# Tuning an antibody Fv against a clostridial ASCH domain protein

Target, an ASCH domain-containing protein from Clostridia (possibly one domain of it): MKAITLYEPWATLVAMGEKKIETRSWATSYRGPLAIHAAASMPKWVRELCPKFAKILKIKDYNGSWLYYLEHGTGPFGKVVATCDLVACLPIRTKDELNEMAYADMGENWYVIDGNEYHFGDYTPGRYAWILKNIKPLPEPIPAKGMQRIWNWNNERMCKG

Starting Fv: VH: QVQLVQSGAEVKKPGASVKVSCKASGYTSTANNIHWVRQAPGQRLEWMGWILSHFDEDKYSQKFQGRVTITRDTSASTAYMELSSLRSEDTAVYYCAGPLNFGSPDDKDEYWGQGTLVTVSS VL: DIQMTQSPSTLSASVGDRVTITCRASQSIDNYLAWYQQKPGKAPKLLIYDASNLESGVPSRFSGSGSGTEFTLTISSLQPDDFATYYCQQLDELPLTFGQGTKVEIK

Backbone model:
């Protein structure tokens, strides 16, 4: 199965269904099953952003939340957290910062990015929106060594079926 | 292709302020997630601060003790760095760099401005 | 602040030489280290991110290794275009501090 690596908290945001679009500076022709891998480590300056994510998610009890634990070094680091389907890769054309919206090119129509999704990616025009569907969190995150870009994840438990 | 184009060289007296601009071009995008770095003659690169517009987050090196302000104008795709109460040791080339990518460890496109020489002399 | 110390400060080498530059952090920064190349009058150019990942368009003769507090940049076979000053930067904790630089000069 193909996989990509994200820093926390973005990997867990995908697993929770809060983030359904991954943004990259590069496009891919790959479509199909995609594993979401959480990076092995997380810079301290990113950990310090966890309260901002909690504010976006409107979490009432921050100290009891997964973001609090993540800020303090507890999370699914170096593990696959979800599987999904990569269904589209769309060039981002416009970012409207006043209204917190972005627009990706679907040809005759626009793919509109708004709400919390706008805050969970880099929608700078010229980048690409990778549209994720059928997101399934793993009941138990699976340790894996991440690699650059799209990489091959060999899960023997998935192969025995 | 993204280019970061900075304003021209400036000569200032001690106690004055300078405002350096950094315009992103090649996209309709904004000067989001820009950080500023300076280099005094013959010295190391020194991180000054950044603006992370997605999180309404601006952070500065304590060395500048409230003398630096980093702002942006999204309608003009321009970031600004203003340094006040200039001293002779603030003589340096000032660079903008970005966009700072987040969320992915392997998505590290980075562009630097050409640099702006600021000379502070009495 | 995290102090970044490079060695050597200056290095003389010939085309074809293997060049190794080291960078030491005053505390663990995991793998959050970048390497830059700077030529006189030019902005820095990113070579390596996250200690070992080669930036797009950078020749494969450049490589990075290390984690924690000890890092190296290696140029496997020095080319004429590689005579420059090299800097490391930690990206774990604000302020995002740089090393003092290593000037690679023609022998």

The site includes a hydrophobic patch (W10, W45, L49, F53), a basic stretch (R24, R127, R149), the segment from S41 to K44, and the region around Y7. Binder residues are labelled VH or VL and numbered sequentially along each chain; unlabelled residues belong to the target. All structures and effects on binding here are computed, not measured, and reflect how a structure predictor judges the interface.

## Trial 1

The starting design, our current lead, receives VH F55W, VH F102G, VH G103P and VL D92S. VH F55 packs on L49, K52 and F53, and VH F102 on W10 and W45. VH G103 makes a backbone hydrogen bond with Y7, while VL D92 forms a salt bridge with K44.

Predicted affinity falls. The tryptophan shifts toward W10 and D122, glycine gives up the aromatic packing, and serine loses the salt bridge. Proline, which has no backbone NH, loses the Y7 bond. Any of these could contribute.

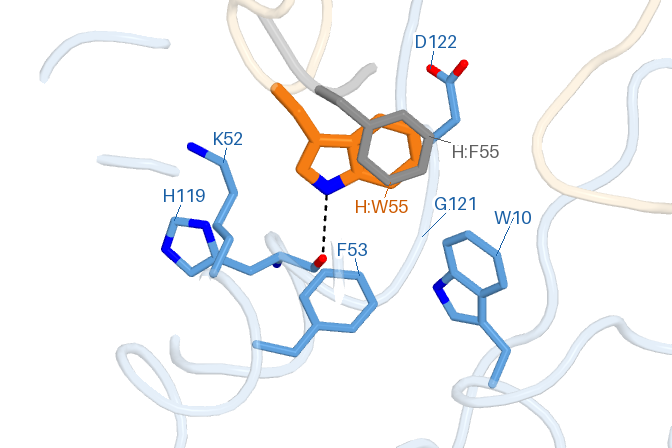
VH F55W near W10, K52, F53 and D122, with the old binder laid onto the new pose (old side chain gray, new orange, target residues blue). These views use one predicted model apiece and draw its polar contacts as dashes; only those that persist from model to model count as bonds in the text.

## Trial 2

Next come VH G103V, at the backbone link to Y7, and VL D50V, where the aspartate only grazes Y7.

The pair ranks about the same, so the current lead stays. VH V103 keeps the backbone bond and adds packing on W10, while VL V50 remains peripheral. There appears to be room for a side chain at VH 103.

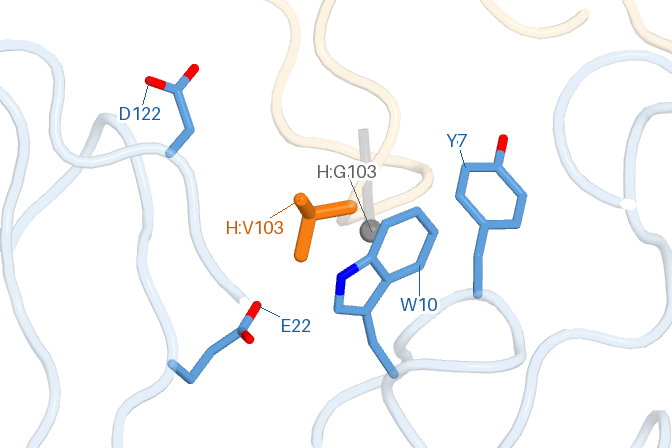
VH G103V with Y7, W10, E22 and D122.

## Trial 3

This trial combines VH T30N, VH L52H, VH F55I and VH D107R. The first two positions have little or no target contact. VH F55 lies on the hydrophobic patch, and VH D107 hydrogen bonds to S25 and pairs with R127.

By the model, this variant is far less likely to bind. It has no reliable pose from which to read contacts. Placing arginine beside R24 and R127 plausibly causes repulsion, though the other mutations may share the blame.

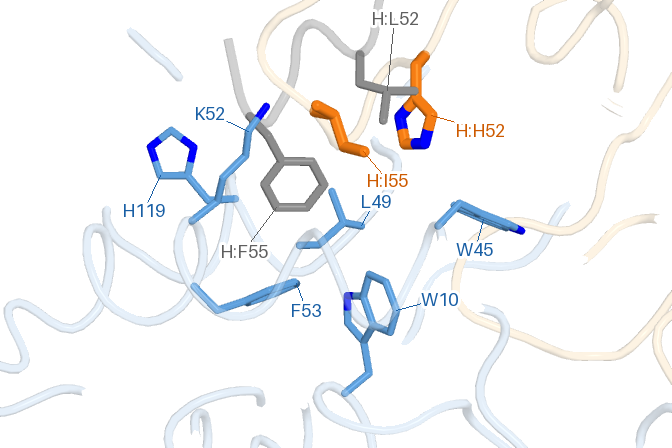
VH F55I and VH L52H with W10, W45, L49, K52 and F53.

## Trial 4

VL Y32N replaces a ring that packs and hydrogen bonds along S41 to P43. VL D92S replaces the aspartate paired with K44.

Predicted affinity holds steady, and neither is adopted. The asparagine packs only on P43, but VL N31 picks up a bond to S41, and the serine retains backbone bonds with K44 and W45. The lost side-chain contacts seem dispensable here.

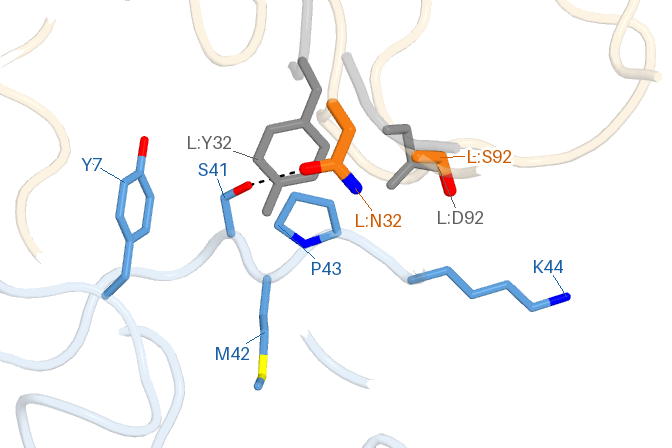
VL Y32N and VL D92S with Y7 and S41 through K44.

## Trial 5

VH S29A alters a residue that brushes T124 and P125. With it comes VH F55T, at the ring resting on L49, K52 and F53.

The design ranks worse. Threonine reaches only K52, the alanine has no lasting contact, and VH H54 loses its bond to G121. The likeliest explanation is that a small polar side chain cannot cover L49 and F53.

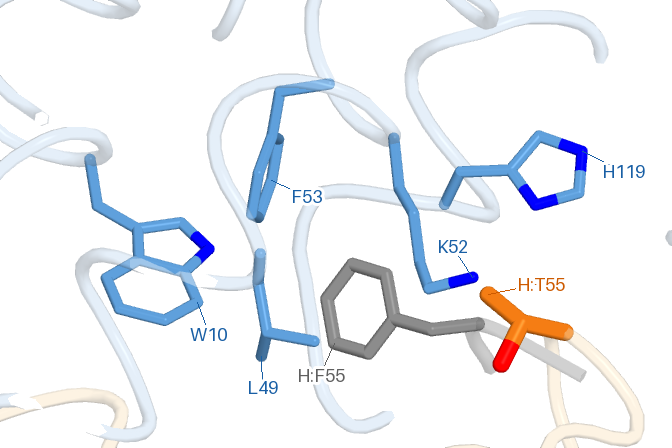
VH F55T with W10, L49, K52 and F53.

## Trial 6

The mutations are VH G103M and VL Y32F. The glycine offers only its backbone to Y7, and the tyrosine hydrogen bonds to S41 and M42.

Predicted affinity rises sharply, and this becomes the current lead. Methionine keeps the Y7 bond while packing on W10, G121 and D122. Phenylalanine trades the hydrogen bonds for extra packing on Y7. A long, flexible side chain may fill space that valine could not reach, but the two mutations share the credit.

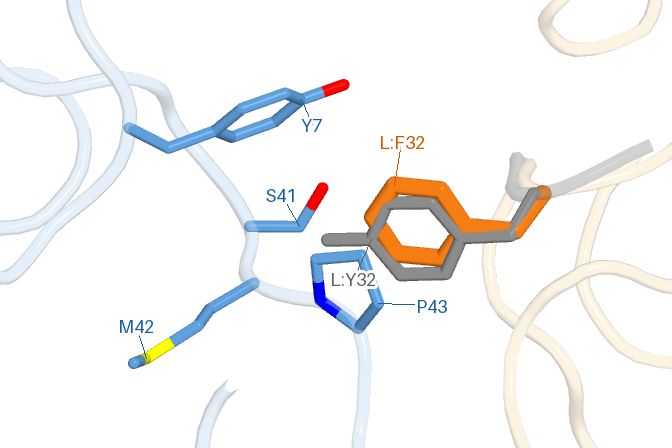
VL Y32F with Y7, S41, M42 and P43.

## Trial 7

Now we have VH T28G, VH E57F, VH F102Y and VL L91R. VH T28 skims P125, VH E57 forms a salt bridge with K52, VH F102 packs on W10 and W45, and the VL L91 backbone bonds to W45.

The set is expected to enhance affinity, so all four join the current lead. VH F57 packs on W45, E48 and L49, and VH Y102 keeps both tryptophan contacts. VH G28 and VL R91 hardly touch the target. Elsewhere, VH L52 reaches W45 and VH Y27 bonds to R93. Fuller coverage of the hydrophobic patch may outweigh the lost salt bridge.

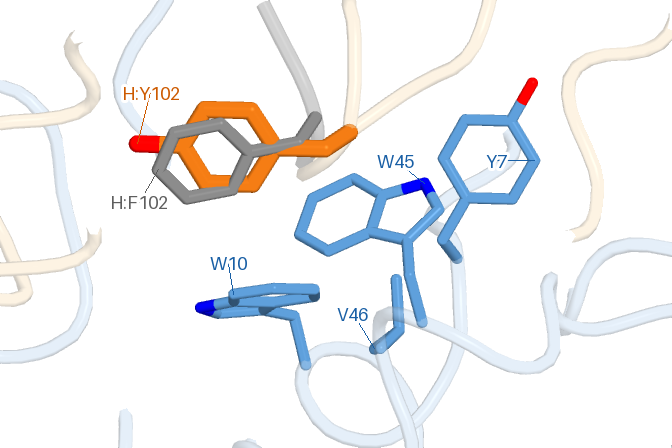
VH F102Y with Y7, W10, W45 and V46.

## Trial 8

VL F32Y restores the hydroxyl on the ring beside Y7 and S41 to P43. VL E93M changes a residue packed against K44.

This pair ranks worse. Both keep their packing, and the tyrosine bonds to the S41 backbone, although VL S28 loses its bond to K44. The contacts explain little; removing a negative charge near K44 or partly burying a hydroxyl could be costly.

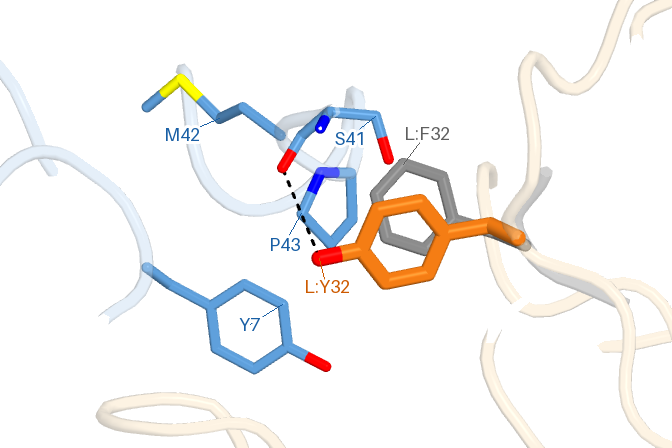
VL F32Y with Y7, S41, M42 and P43.

## Trial 9

Here the mutations are VH T30D, VH H54L, VH Y102F and VH M103E. The original residues touch T124, H119, the two tryptophans, and Y7, W10 and G121, respectively.

The ranking is essentially unchanged, and the current lead stands. The aspartate bonds to T124, and the leucine moves onto W10 and L49, which VH F55 vacates. VH F102 and VH E103 preserve their predecessors' contacts. Glutamate's tolerance suggests that reach and backbone geometry matter more at VH 103 than hydrophobicity.

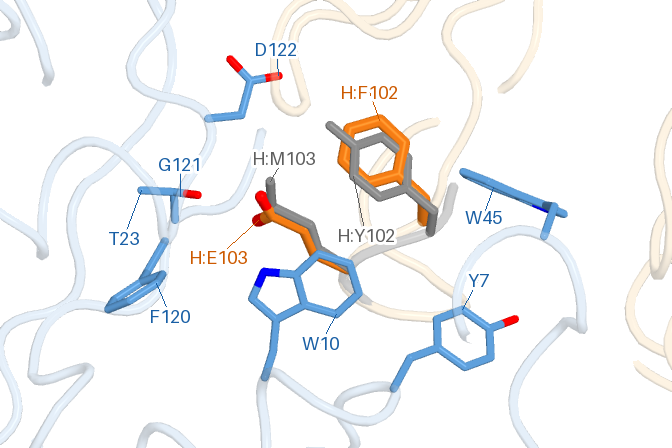
VH M103E and VH Y102F with Y7, W10, W45 and G121.

## Trial 10

This trial makes VH L52V, VH F55Y, VH Y102K and VH D106E. The first three positions cover the hydrophobic patch. VH D106 pairs with R24 and contacts W26, Q148 and R149.

Predicted affinity drops steeply. VH Y55 keeps its packing, but the valine leaves W45 and the lysine scarcely meets it. The glutamate retains R24 and Q148 while losing W26 and R149. The VH M103 bond to Y7 also disappears. Uncovering W45 and disturbing CDR-H3 probably both hurt.

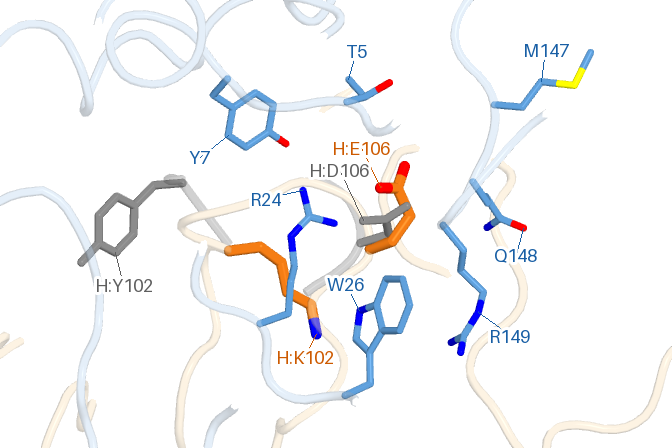
VH D106E and VH Y102K with Y7, R24, W26, Q148 and R149.

## Trial 11

VH H54Y replaces a histidine that packs on H119 and bonds to its backbone. VL L94W replaces a leucine against W45.

The variant ranks far worse. The tyrosine moves to D122, and the tryptophan still meets W45. However, VH L52 and VH F57 lose W45, and VH F55 loses W10. Added bulk at either position may push CDR-H2 off the patch.

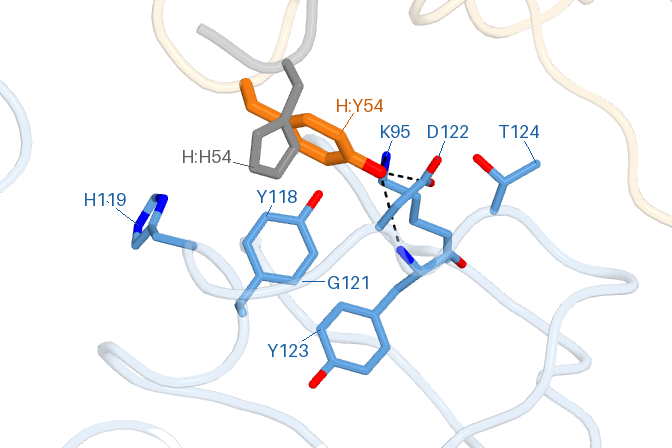
VH H54Y with K95, H119, G121 and D122.

## Trial 12

VH T30D and VH M103E return, alongside VH H54K and VH D109E. VH T30 touches T124, VH M103 meets Y7, W10 and G121, and VH H54 sits on H119. VH D109 has no stable contact.

No real change in affinity is predicted, so none is kept. The lysine bonds to the Y118 and G121 backbones, VH E103 holds Y7 and W10, and VH E109 stays unengaged. VH D30 gains a salt bridge with K95, perhaps offset by the nearby acidic E97 and D122.

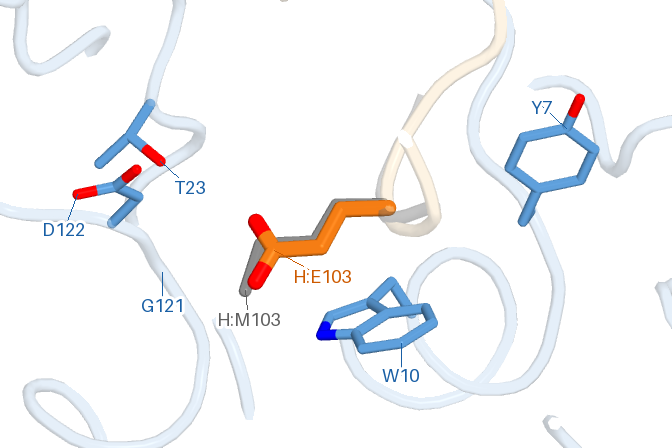
VH M103E with Y7, W10, G121 and D122.

## Trial 13

VH Y27N changes a residue bonded to R93 and packed on G126. VL F32G removes the ring lying against Y7 and S41 to P43.

The result ranks level with the current lead, which stays. The asparagine only brushes P125 and G126, and the glycine makes no persistent contact. Both rings therefore look optional, which hints that VH G103M mattered more in trial 6.

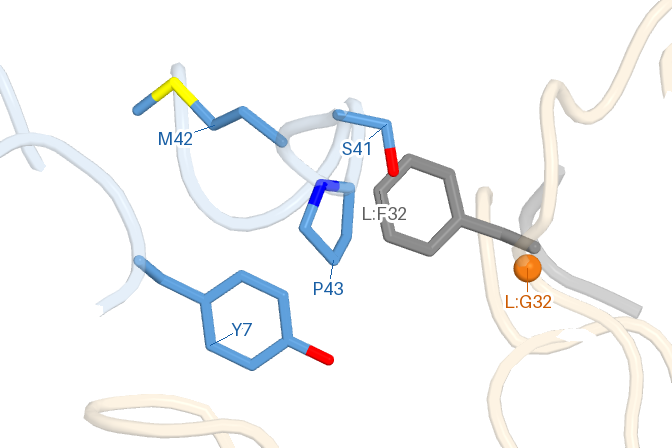
VL F32G with Y7, S41, M42 and P43.

## Trial 14

The mutations are VH G28S, VH Y102F, VH M103F and VH S104Q. VH G28 lies loosely near P125, and VH Y102 packs on both tryptophans. VH M103 bonds to Y7 and packs on W10, while VH S104 bonds to R24.

This combination is expected to reduce affinity. The serine packs on P125. VH F103 touches W10 and D122 but loses the Y7 bond, and VH F102 keeps only W45. The glutamine bonds to Y7 in place of R24. Since VH Y102F was tolerated in trial 9, crowding at VH 103 or VH 104 is the likelier cause.

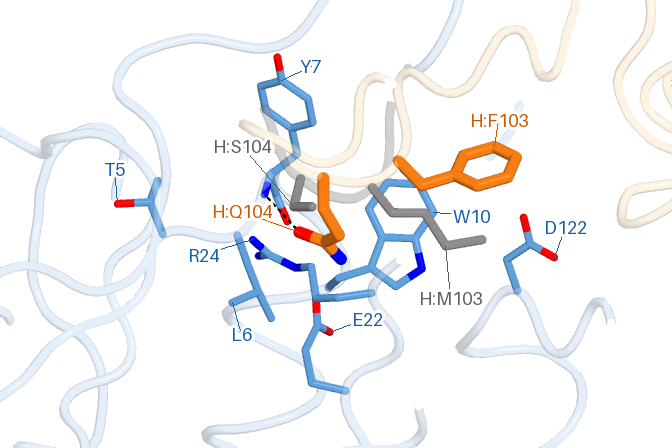
VH S104Q and VH M103F with L6, Y7, W10, E22, R24 and D122.

## What this target wants

The best design comes from trial 7 and carries VH T28G, VH E57F, VH F102Y, VH G103M, VL Y32F and VL L91R. It ranks far better than the start, with a confidently predicted interface.

Final Fv: VH: QVQLVQSGAEVKKPGASVKVSCKASGYGSTANNIHWVRQAPGQRLEWMGWILSHFDFDKYSQKFQGRVTITRDTSASTAYMELSSLRSEDTAVYYCAGPLNYMSPDDKDEYWGQGTLVTVSS VL: DIQMTQSPSTLSASVGDRVTITCRASQSIDNFLAWYQQKPGKAPKLLIYDASNLESGVPSRFSGSGSGTEFTLTISSLQPDDFATYYCQQRDELPLTFGQGTKVEIK

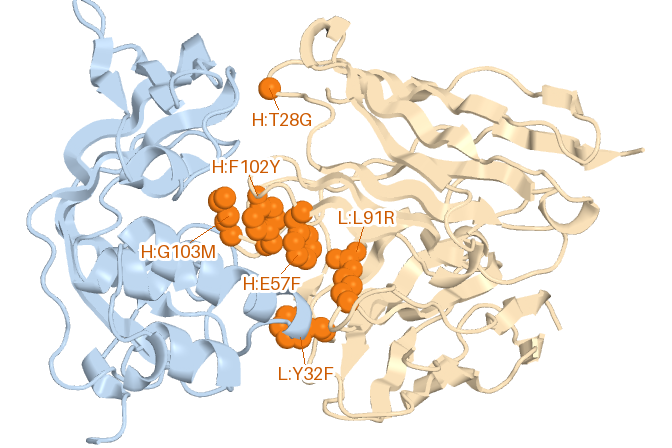
The final complex, with the target pale blue, the binder pale orange and side chains that differ from the start as orange spheres.

The predictions favor broad hydrophobic coverage of W10, W45, L49 and F53: phenylalanine at VH 55 and VH 57, and tyrosine or phenylalanine at VH 102, supported by VH W50, VH L52 and VL L94. At VH 103, they favor a long, flexible side chain such as methionine that reaches W10 while preserving the backbone bond to Y7. The basic stretch appears to suit aspartates at VH 106 and VH 107, with a small serine at VH 104.

VH 27, VH 30 and VL 32 look more forgiving, as does VH 54, which tolerates leucine or lysine. The predictions discourage replacing VH F55, removing the VH 102 ring, placing proline or phenylalanine at VH 103, putting positive charge at VH 107, and enlarging VH 54 and VL 94 together. Each was tested alongside other mutations, so these individual preferences remain inferences.